The surface this nanobody covers on an acyl dehydratase from Pseudonocardia is a patch of strands carrying both hydrophobic and polar side chains, bordered by a short helical stretch and a loop near the end of the chain.

The target sequence is: MHRQGPLTERTGEHFEDIPFDALTPGRTFRAELHLTEDLVREYGRLCGTADEPRTTVSPAVYCTFLPTFRALNGRLEQGTVHVEQRLEVRRAVPVGTVLEAETTVRSRQGTRRQVVLETVFTDDAGIVCTSTSTYLWGFARP

The starting nanobody is: QVQLVETGGGLVQPGGSLRLSCTASGFTFSKRSMTWYRQAPGKQRELVAVIIGYNGSTNYTDSVRGRFTISRDNTKNMVYLQMNSLKPEDTAVYYCNVVDDDSWGQGTQVTVSS

This is the structural model for those sequences.
């Protein structure tokens, strides 16, 4: 049974954990992020605004791991902890927008099990948001 | 500049307890995630515990889960590591650290021996 939540698996398919060593500093990946009403509502619910109508997308959605999940066909290694998040939001965009998401591994520190991923979300008018996420990768394995 | 001072280490028998303290300065403490690491002789530094800045949640490496508790006091800029049921394998120098920062204190020695 797959776990429910904002970044839960969408199918019954088994996805491999992305190993720490696959996250080579400087490596880039690309995916599309479709800002569907369902996705926006899901993140709005987490922020306590899920019942309000929306014409533009809440910045909380840019914290998602979904672009890396899609680009690498893999999930966060079990026990990975999301420890810091920074967003630099340039513009609001309407619900329904499709963004290009380019993710770069900014650093990987073996002694800390630390990975920093930076995702630049763009549309045809330019940068919408830069999202920087810091993880402790596979740290808290049961 | 980030400054971290670890205290509270010592010599204890197996099964004993210690509480480590870390005084932090030079950054906005209440917003940052804090960690404890340890380094045993001849080994690389390993991550032991983390406390998340934005929601206070905690996580631990498998070998200490259930025995160690990380906590913080944002009014005093302090991080703690309560260590119970200590084992000889816990013998190490213990360091606190702020996530994504290369500054280290001198650490505090914990020695567990019979």
């Amino acid at each position: 049974m797959h776990r429910q939540g904002p970044l839960t698996e969408r199918t019954g398919e088994h996805f491999e954990d992305i190993p720490f060593d696959a996250l080579t500093p400087g490596r880039t990946f690309r995916a599309e992020l479709h800002l569907t009403e369902d996705l926006v509502r899901e993140y709005g619910r987490l922020c306590g605004t899920a019942d309000e109508p929306r014409t533009t997308v809440s910045p909380a959605v840019y914290c998602t791991f979904l672009p890396t999940f899609r680009a690498l066909n893999g999930r966060l290694e079990q026990g990975t902890v999301h420890v810091e998040q920074r967003l630099e939001v340039r513009r609001a965009v309407p619900v329904g927008t499709v963004l290009e998401a380019e993710t770069t591994v900014r650093s990987r520190q073996g002694t800390r099990r630390q990975v920093v991923l930076e995702t630049v979300f763009t549309d045809d008018a330019g940068i919408v948001c830069t999202s920087t996420s810091t993880y402790l990768w596979g740290f808290a394995r049961p | 500049q980030v400054q971290l001072v670890e205290t509270g280490g010592g010599l204890v028998q197996p099964g004993g307890s210690l509480r480590l303290s870390c005084t932090a300065s030079g950054f906005t403490f209440s917003k940052r995630s804090m960690t404890w690491y340890r380094q045993a002789p001849g080994k690389q530094r390993e991550l032991v515990a983390v406390i998340i800045g934005y929601n206070g949640s905690t996580n631990y490496t498998d070998s200490v889960r259930g025995r160690f508790t990380i906590s913080r006091d944002n009014t005093k800029n302090m991080v703690y590591l309560q260590m119970n049921s200590l084992k000889p394998e816990d013998t190490a120098v213990y360091y606190c650290n702020v996530v994504d920062d290369d500054s280290w204190g001198q650490g505090t020695q914990v020695t567990v021996s019979s």

All structures and binding outcomes here are computational estimates, and none has been measured. Residues are numbered sequentially along each chain, not by an antibody scheme. Each step mutates the baseline, meaning the best binder so far, and its mutations are carried forward only if they improve on it.

Problem: What happens with R32H in CDR1 and V50W in CDR2?

Solution: The predicted effect is negative. In the baseline, binder Arg32 forms a salt bridge with target Glu84, and binder Val50 rests against target Leu136 and Phe139. The variant cannot be placed reliably, so lost charge and crowding by tryptophan are only possible explanations.

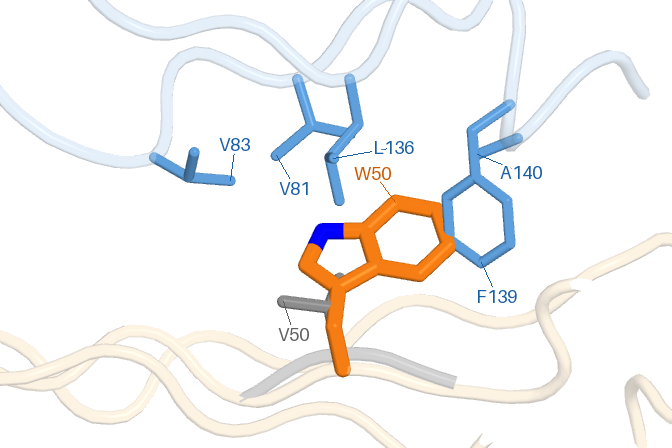
V50W laid onto the earlier pose near target Leu136 and Phe139, with the old side chain gray, the new one orange and target residues blue. In every panel, a dashed line is a polar contact in that particular model; the text follows the consensus of the predictions, so the two can differ.

Problem: How does the binder fare with R32F and, in CDR2, I52K?

Solution: It is less likely to bind, by the model, and no dependable pose emerges. Phenylalanine cannot keep the salt bridge to target Glu84, while lysine puts a charge where binder Ile52 meets the hydrophobic target Val83. Either could be responsible.

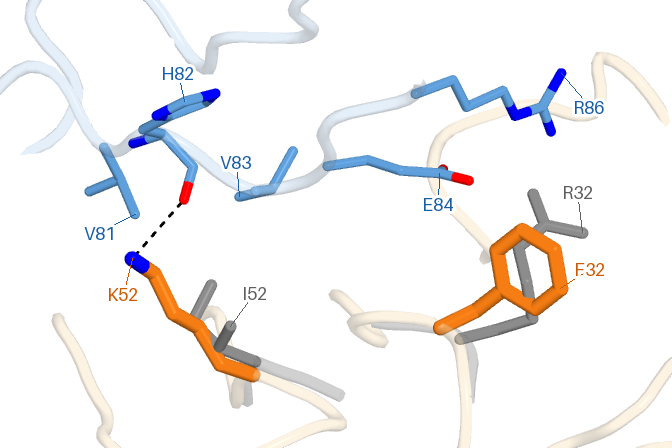
I52K and R32F with target Val83, Glu84 and Arg86.

Problem: What follows from Y54W in CDR2 and D102S in CDR3?

Solution: The modelled interface improves, and both mutations enter the baseline. Binder Tyr54 only grazes target His82 and Val83, whereas tryptophan lies against these and Glu84. Binder Ser33 also settles against Val83. Serine at binder position 102 gives up a salt bridge to target Arg112, so the broader ring is the likelier source of the gain, though this step does not isolate it.

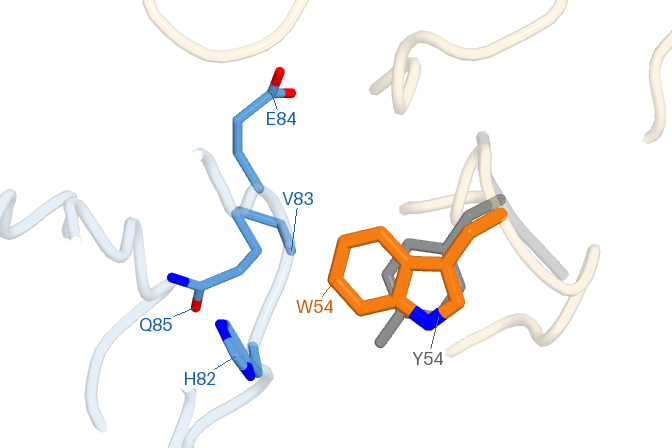
Y54W with target His82, Val83 and Glu84.

Problem: What do V99N and D101S do in CDR3?

Solution: They are expected to reduce affinity. Binder Val99 touches target Val83 and Thr134, while asparagine turns to hydrogen-bond with target Glu84. Binder position 101 keeps its backbone bond to target Arg112, but other contacts go, including the bond from binder Asp100 to target Thr134. A new polar contact may be poor payment for lost hydrophobic packing.

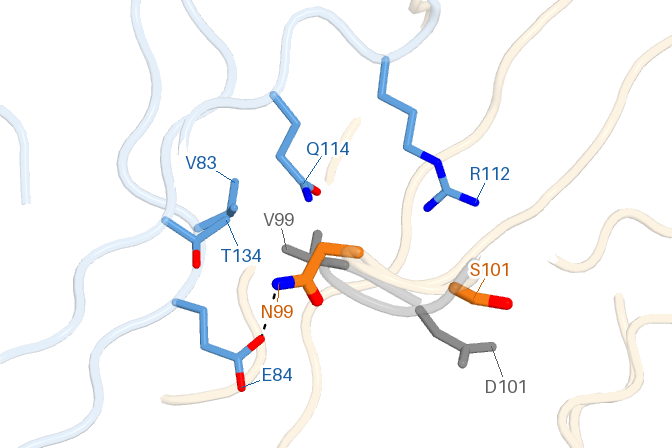
V99N and D101S with target Val83, Glu84, Arg112 and Thr134.

Problem: What is the effect of T35H in CDR1?

Solution: It is computed to be strongly unfavorable. Binder Thr35 makes only marginal contact with target Leu136, and the histidine variant has no trustworthy placement. The ring may be too large: a residue can contribute little contact and still have no room to grow.

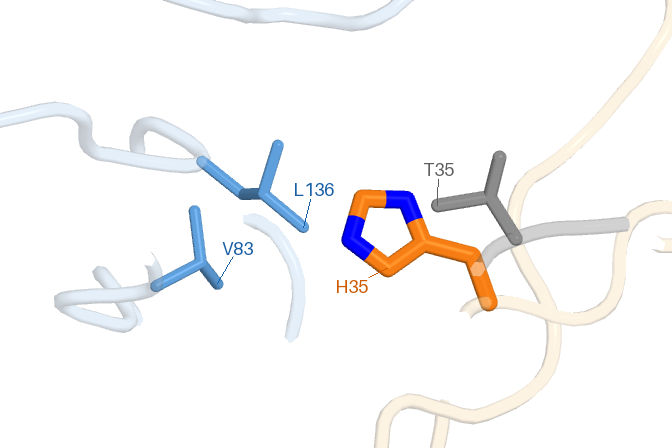
T35H with target Val83 and Leu136.

Problem: How do R32K and, in CDR3, D100N change the picture?

Solution: The pair is expected to enhance affinity, and both are kept. Binder Lys32 preserves the salt bridge with target Glu84. Binder Asp100 holds a negative charge near that same glutamate, whereas asparagine hydrogen-bonds to it and retains the bonds to target Gln114 and Thr134. Trading repulsion for a hydrogen bond plausibly explains the gain, although lysine may contribute.

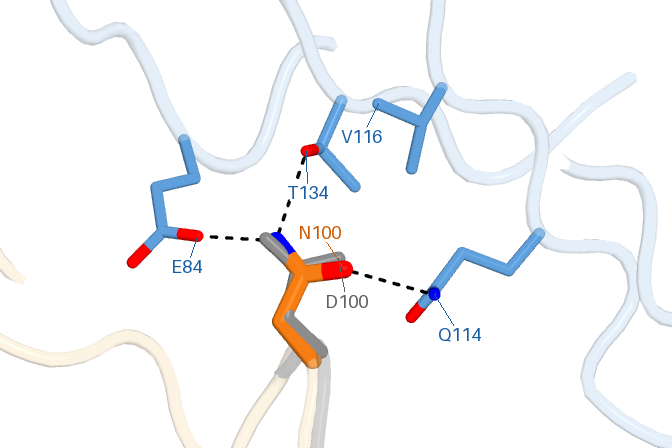
D100N with target Glu84, Gln114 and Thr134.

Problem: What does N100G do on its own?

Solution: The modelled interface deteriorates. Binder Asn100 bonds to target Glu84, Gln114 and Thr134, while glycine merely brushes Gln114. The missing polar network probably accounts for the loss, perhaps along with a floppier loop.

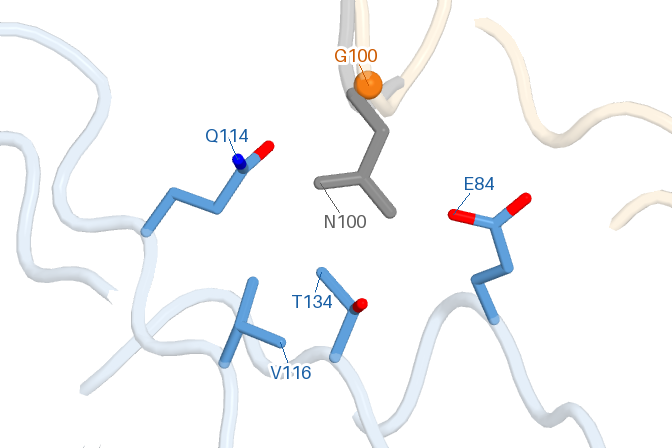
N100G with target Glu84, Gln114 and Thr134.

Problem: What comes of S33G in CDR1 together with S102T?

Solution: The predicted effect is strongly negative. Binder Ser33 sits against target Val83 and hydrogen-bonds to its backbone, but glycine holds no lasting contact. Binder position 102 bonds to target Arg112 through its backbone as either serine or threonine, which makes the loss of Ser33 the more probable cause.

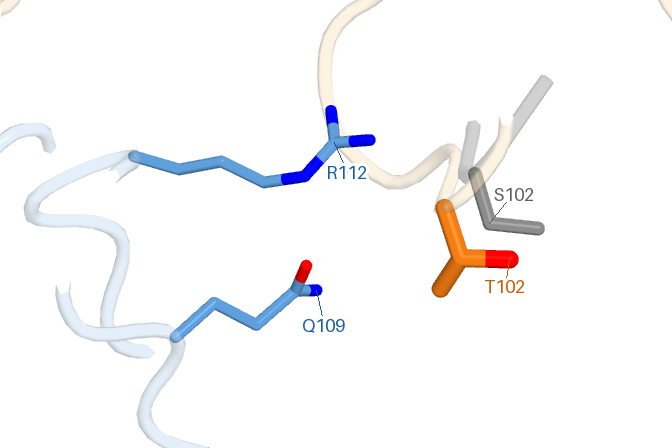
S102T with target Gln109 and Arg112.

Problem: How does V98Y in CDR3 fare?

Solution: It is computed to be unfavorable. Binder Val98 scarcely reaches target Arg112, and tyrosine finds no stable partner. Binder Val99 gains contact with target Glu84, but binder Asn59 and Asn100 lose their packing against target Ala140 and Thr134, respectively. The ring may act indirectly by shifting how the binder sits.

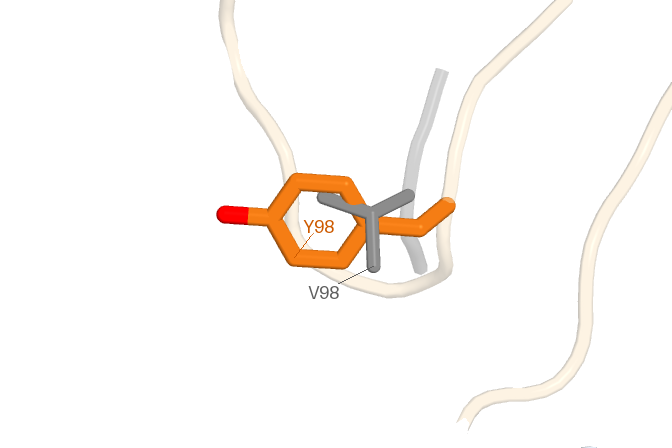
V98Y, with no target residue near enough to be drawn.

Problem: What happens when N97E and S103Y are made in CDR3?

Solution: By the model, the variant is less likely to bind. The hydrogen bond from binder Asn97 to target Arg112 becomes a salt bridge, yet binder Asp101 loses its backbone bond to that arginine. Binder Tyr103 also lacks the faint Arg112 contact that serine makes. Pairing charges may not pay if it disturbs the surrounding backbone.

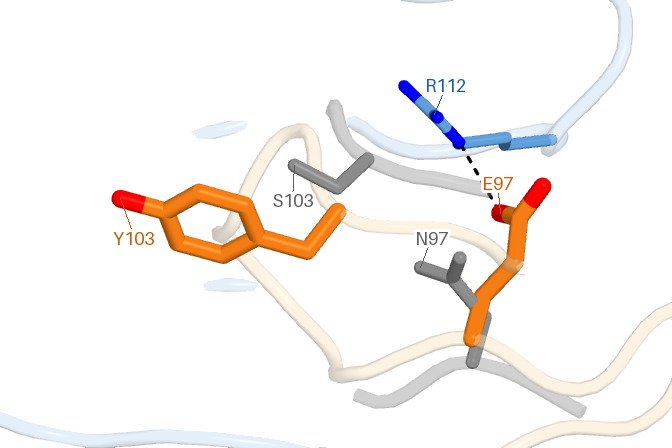
N97E and S103Y with target Arg112.

Problem: What is the result of W54Y with S102L?

Solution: These mutations are expected to reduce affinity. Binder Trp54 covers target His82, Val83 and Glu84, while tyrosine only skims His82. Binder Leu102 keeps the backbone bond to target Arg112, so the contacts point toward the smaller ring as the cause.

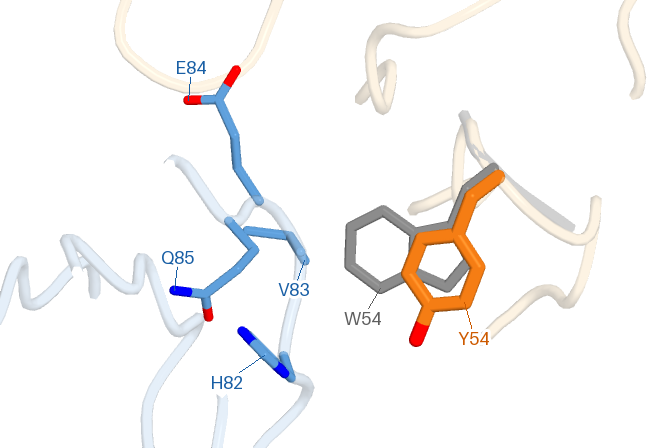
W54Y with target His82, Val83 and Glu84.

Problem: What about W54R and S102D at the same positions?

Solution: The predicted effect is negative. Arginine makes only glancing contact with the strand that tryptophan covers. Binder Asp102 loses serine's backbone bond to target Arg112 without recovering the original salt bridge, and binder Trp104 loses its packing against that arginine. Both sites may share the cost.

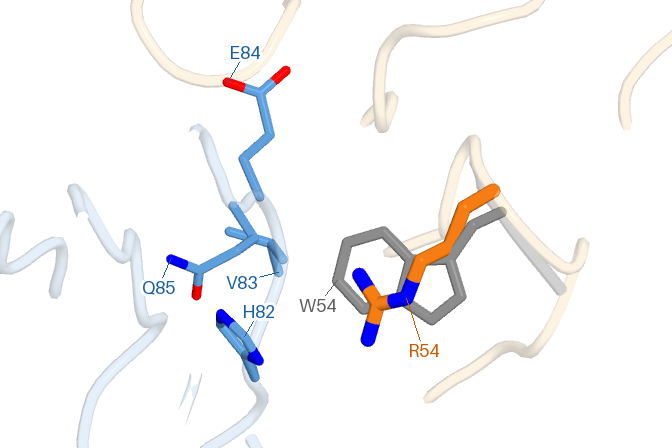
W54R with target His82, Val83 and Glu84.

Problem: How does the binder respond to S33N and D101L?

Solution: It is far less likely to bind, by the model. In the baseline, binder Ser33 bonds to the backbone of target Val83, and the backbone of binder Asp101 bonds to target Arg112. Asparagine may not fit serine's space, but without a reliable pose the cause stays open.

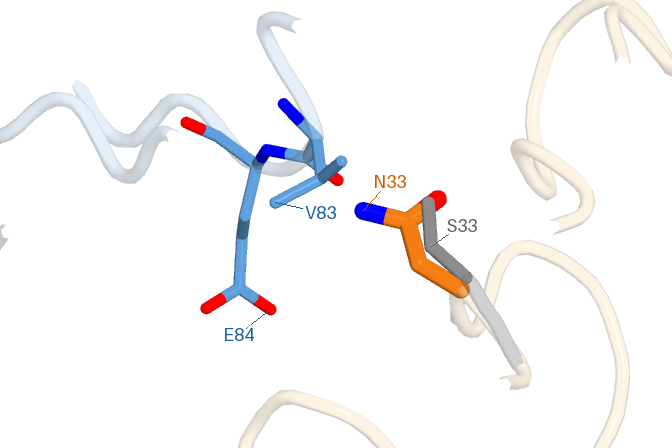
S33N laid onto the earlier pose beside target Val83 and Glu84.

Problem: What does N97A do on its own?

Solution: It is computed to be favorable and joins the baseline. Alanine gives up the hydrogen bond from binder Asn97 to target Arg112 and hardly contacts it, but the backbone of binder Ser103 gains a bond to that arginine. The smaller side chain may let the arginine settle against the CDR3 backbone.

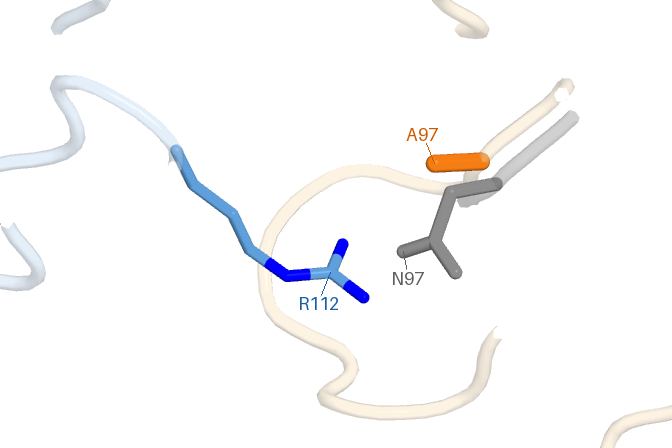
N97A with target Arg112.

Problem: What follows from combining S33G and V99Y?

Solution: The modelled interface deteriorates sharply. Binder Ser33 and Val99 both contact target Val83 in the baseline, and the variant's placement is uncertain. Glycine removes a hydroxyl while tyrosine adds bulk. S33G also features in an earlier large loss, which casts suspicion on it without clearing tyrosine.

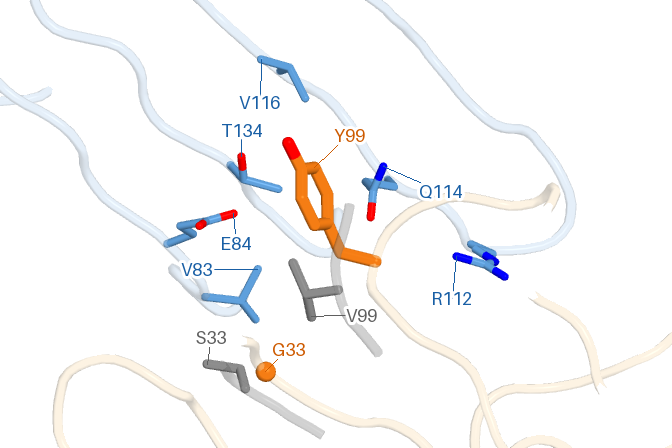
V99Y and S33G with target Val83, Glu84 and Thr134.

Problem: How do A97P and N100G fare together?

Solution: They are expected to reduce affinity greatly. Binder Pro97 lies closer against target Arg112 than alanine does, binder Val98 gains a backbone bond to it, and binder Asp62 meets target Pro142. However, glycine loses the bonds to target Glu84, Gln114 and Thr134. N100G alone costs less on an earlier baseline, so proline's rigid backbone may add to the damage.

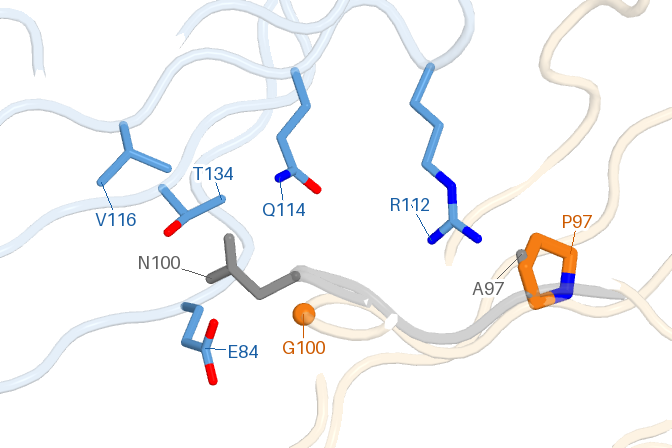
N100G and A97P with target Glu84, Arg112, Gln114 and Thr134.

Problem: What is the effect of K32L with S103R?

Solution: The pair is computed to be unfavorable. Binder Leu32 loses the salt bridge to target Glu84 and finds no steady replacement. Binder Arg103 loses serine's backbone bond to target Arg112 and brings a like charge into its neighborhood. Either change could explain the result.

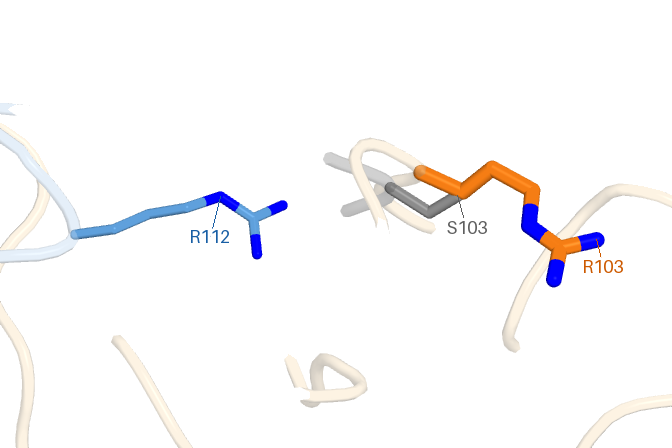
S103R with target Arg112.

The best design overall carries R32K, Y54W, N97A, D100N and D102S. By the model, it is far more likely to bind than the starting nanobody, and its interface is predicted with confidence.

Its sequence is: QVQLVETGGGLVQPGGSLRLSCTASGFTFSKKSMTWYRQAPGKQRELVAVIIGWNGSTNYTDSVRGRFTISRDNTKNMVYLQMNSLKPEDTAVYYCAVVNDSSWGQGTQVTVSS

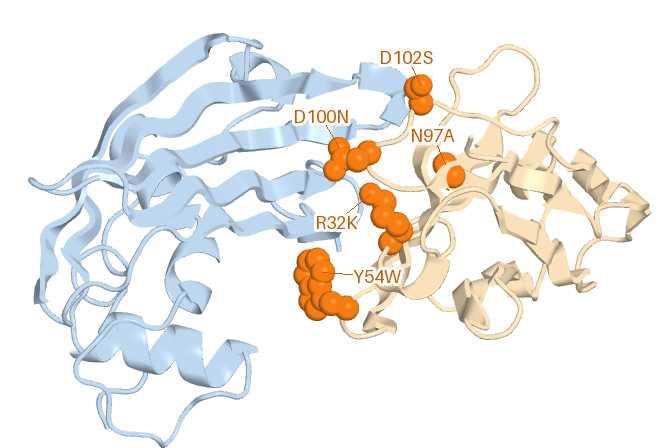
The whole final complex, with the target pale blue, the binder pale orange and the side chains that differ from the start as orange spheres.

The predictions favor a binder that surrounds target Val83 with a small hydrogen-bonding serine at position 33, aliphatic side chains at 52 and 99, and a broad tryptophan at 54. Near target Glu84, they favor a positive charge at binder position 32 and a neutral amide at 100 that also reaches target Gln114 and Thr134. Most of these preferences are inferred from paired mutations. Binder Leu47, Val50 and Asn59 extend the modelled interface over the hydrophobic patch around target Phe139.

At target Arg112, the predictions favor a small alanine at binder position 97, backbone hydrogen bonds from 101 to 103, and the aromatic framework residues Tyr37 and Trp104 alongside, with no need for a salt bridge. They argue against larger rings at binder positions 35 and 98 and glycine at 100, and, less directly, against replacing binder Ser33, removing the charge at 32 or placing proline at 97.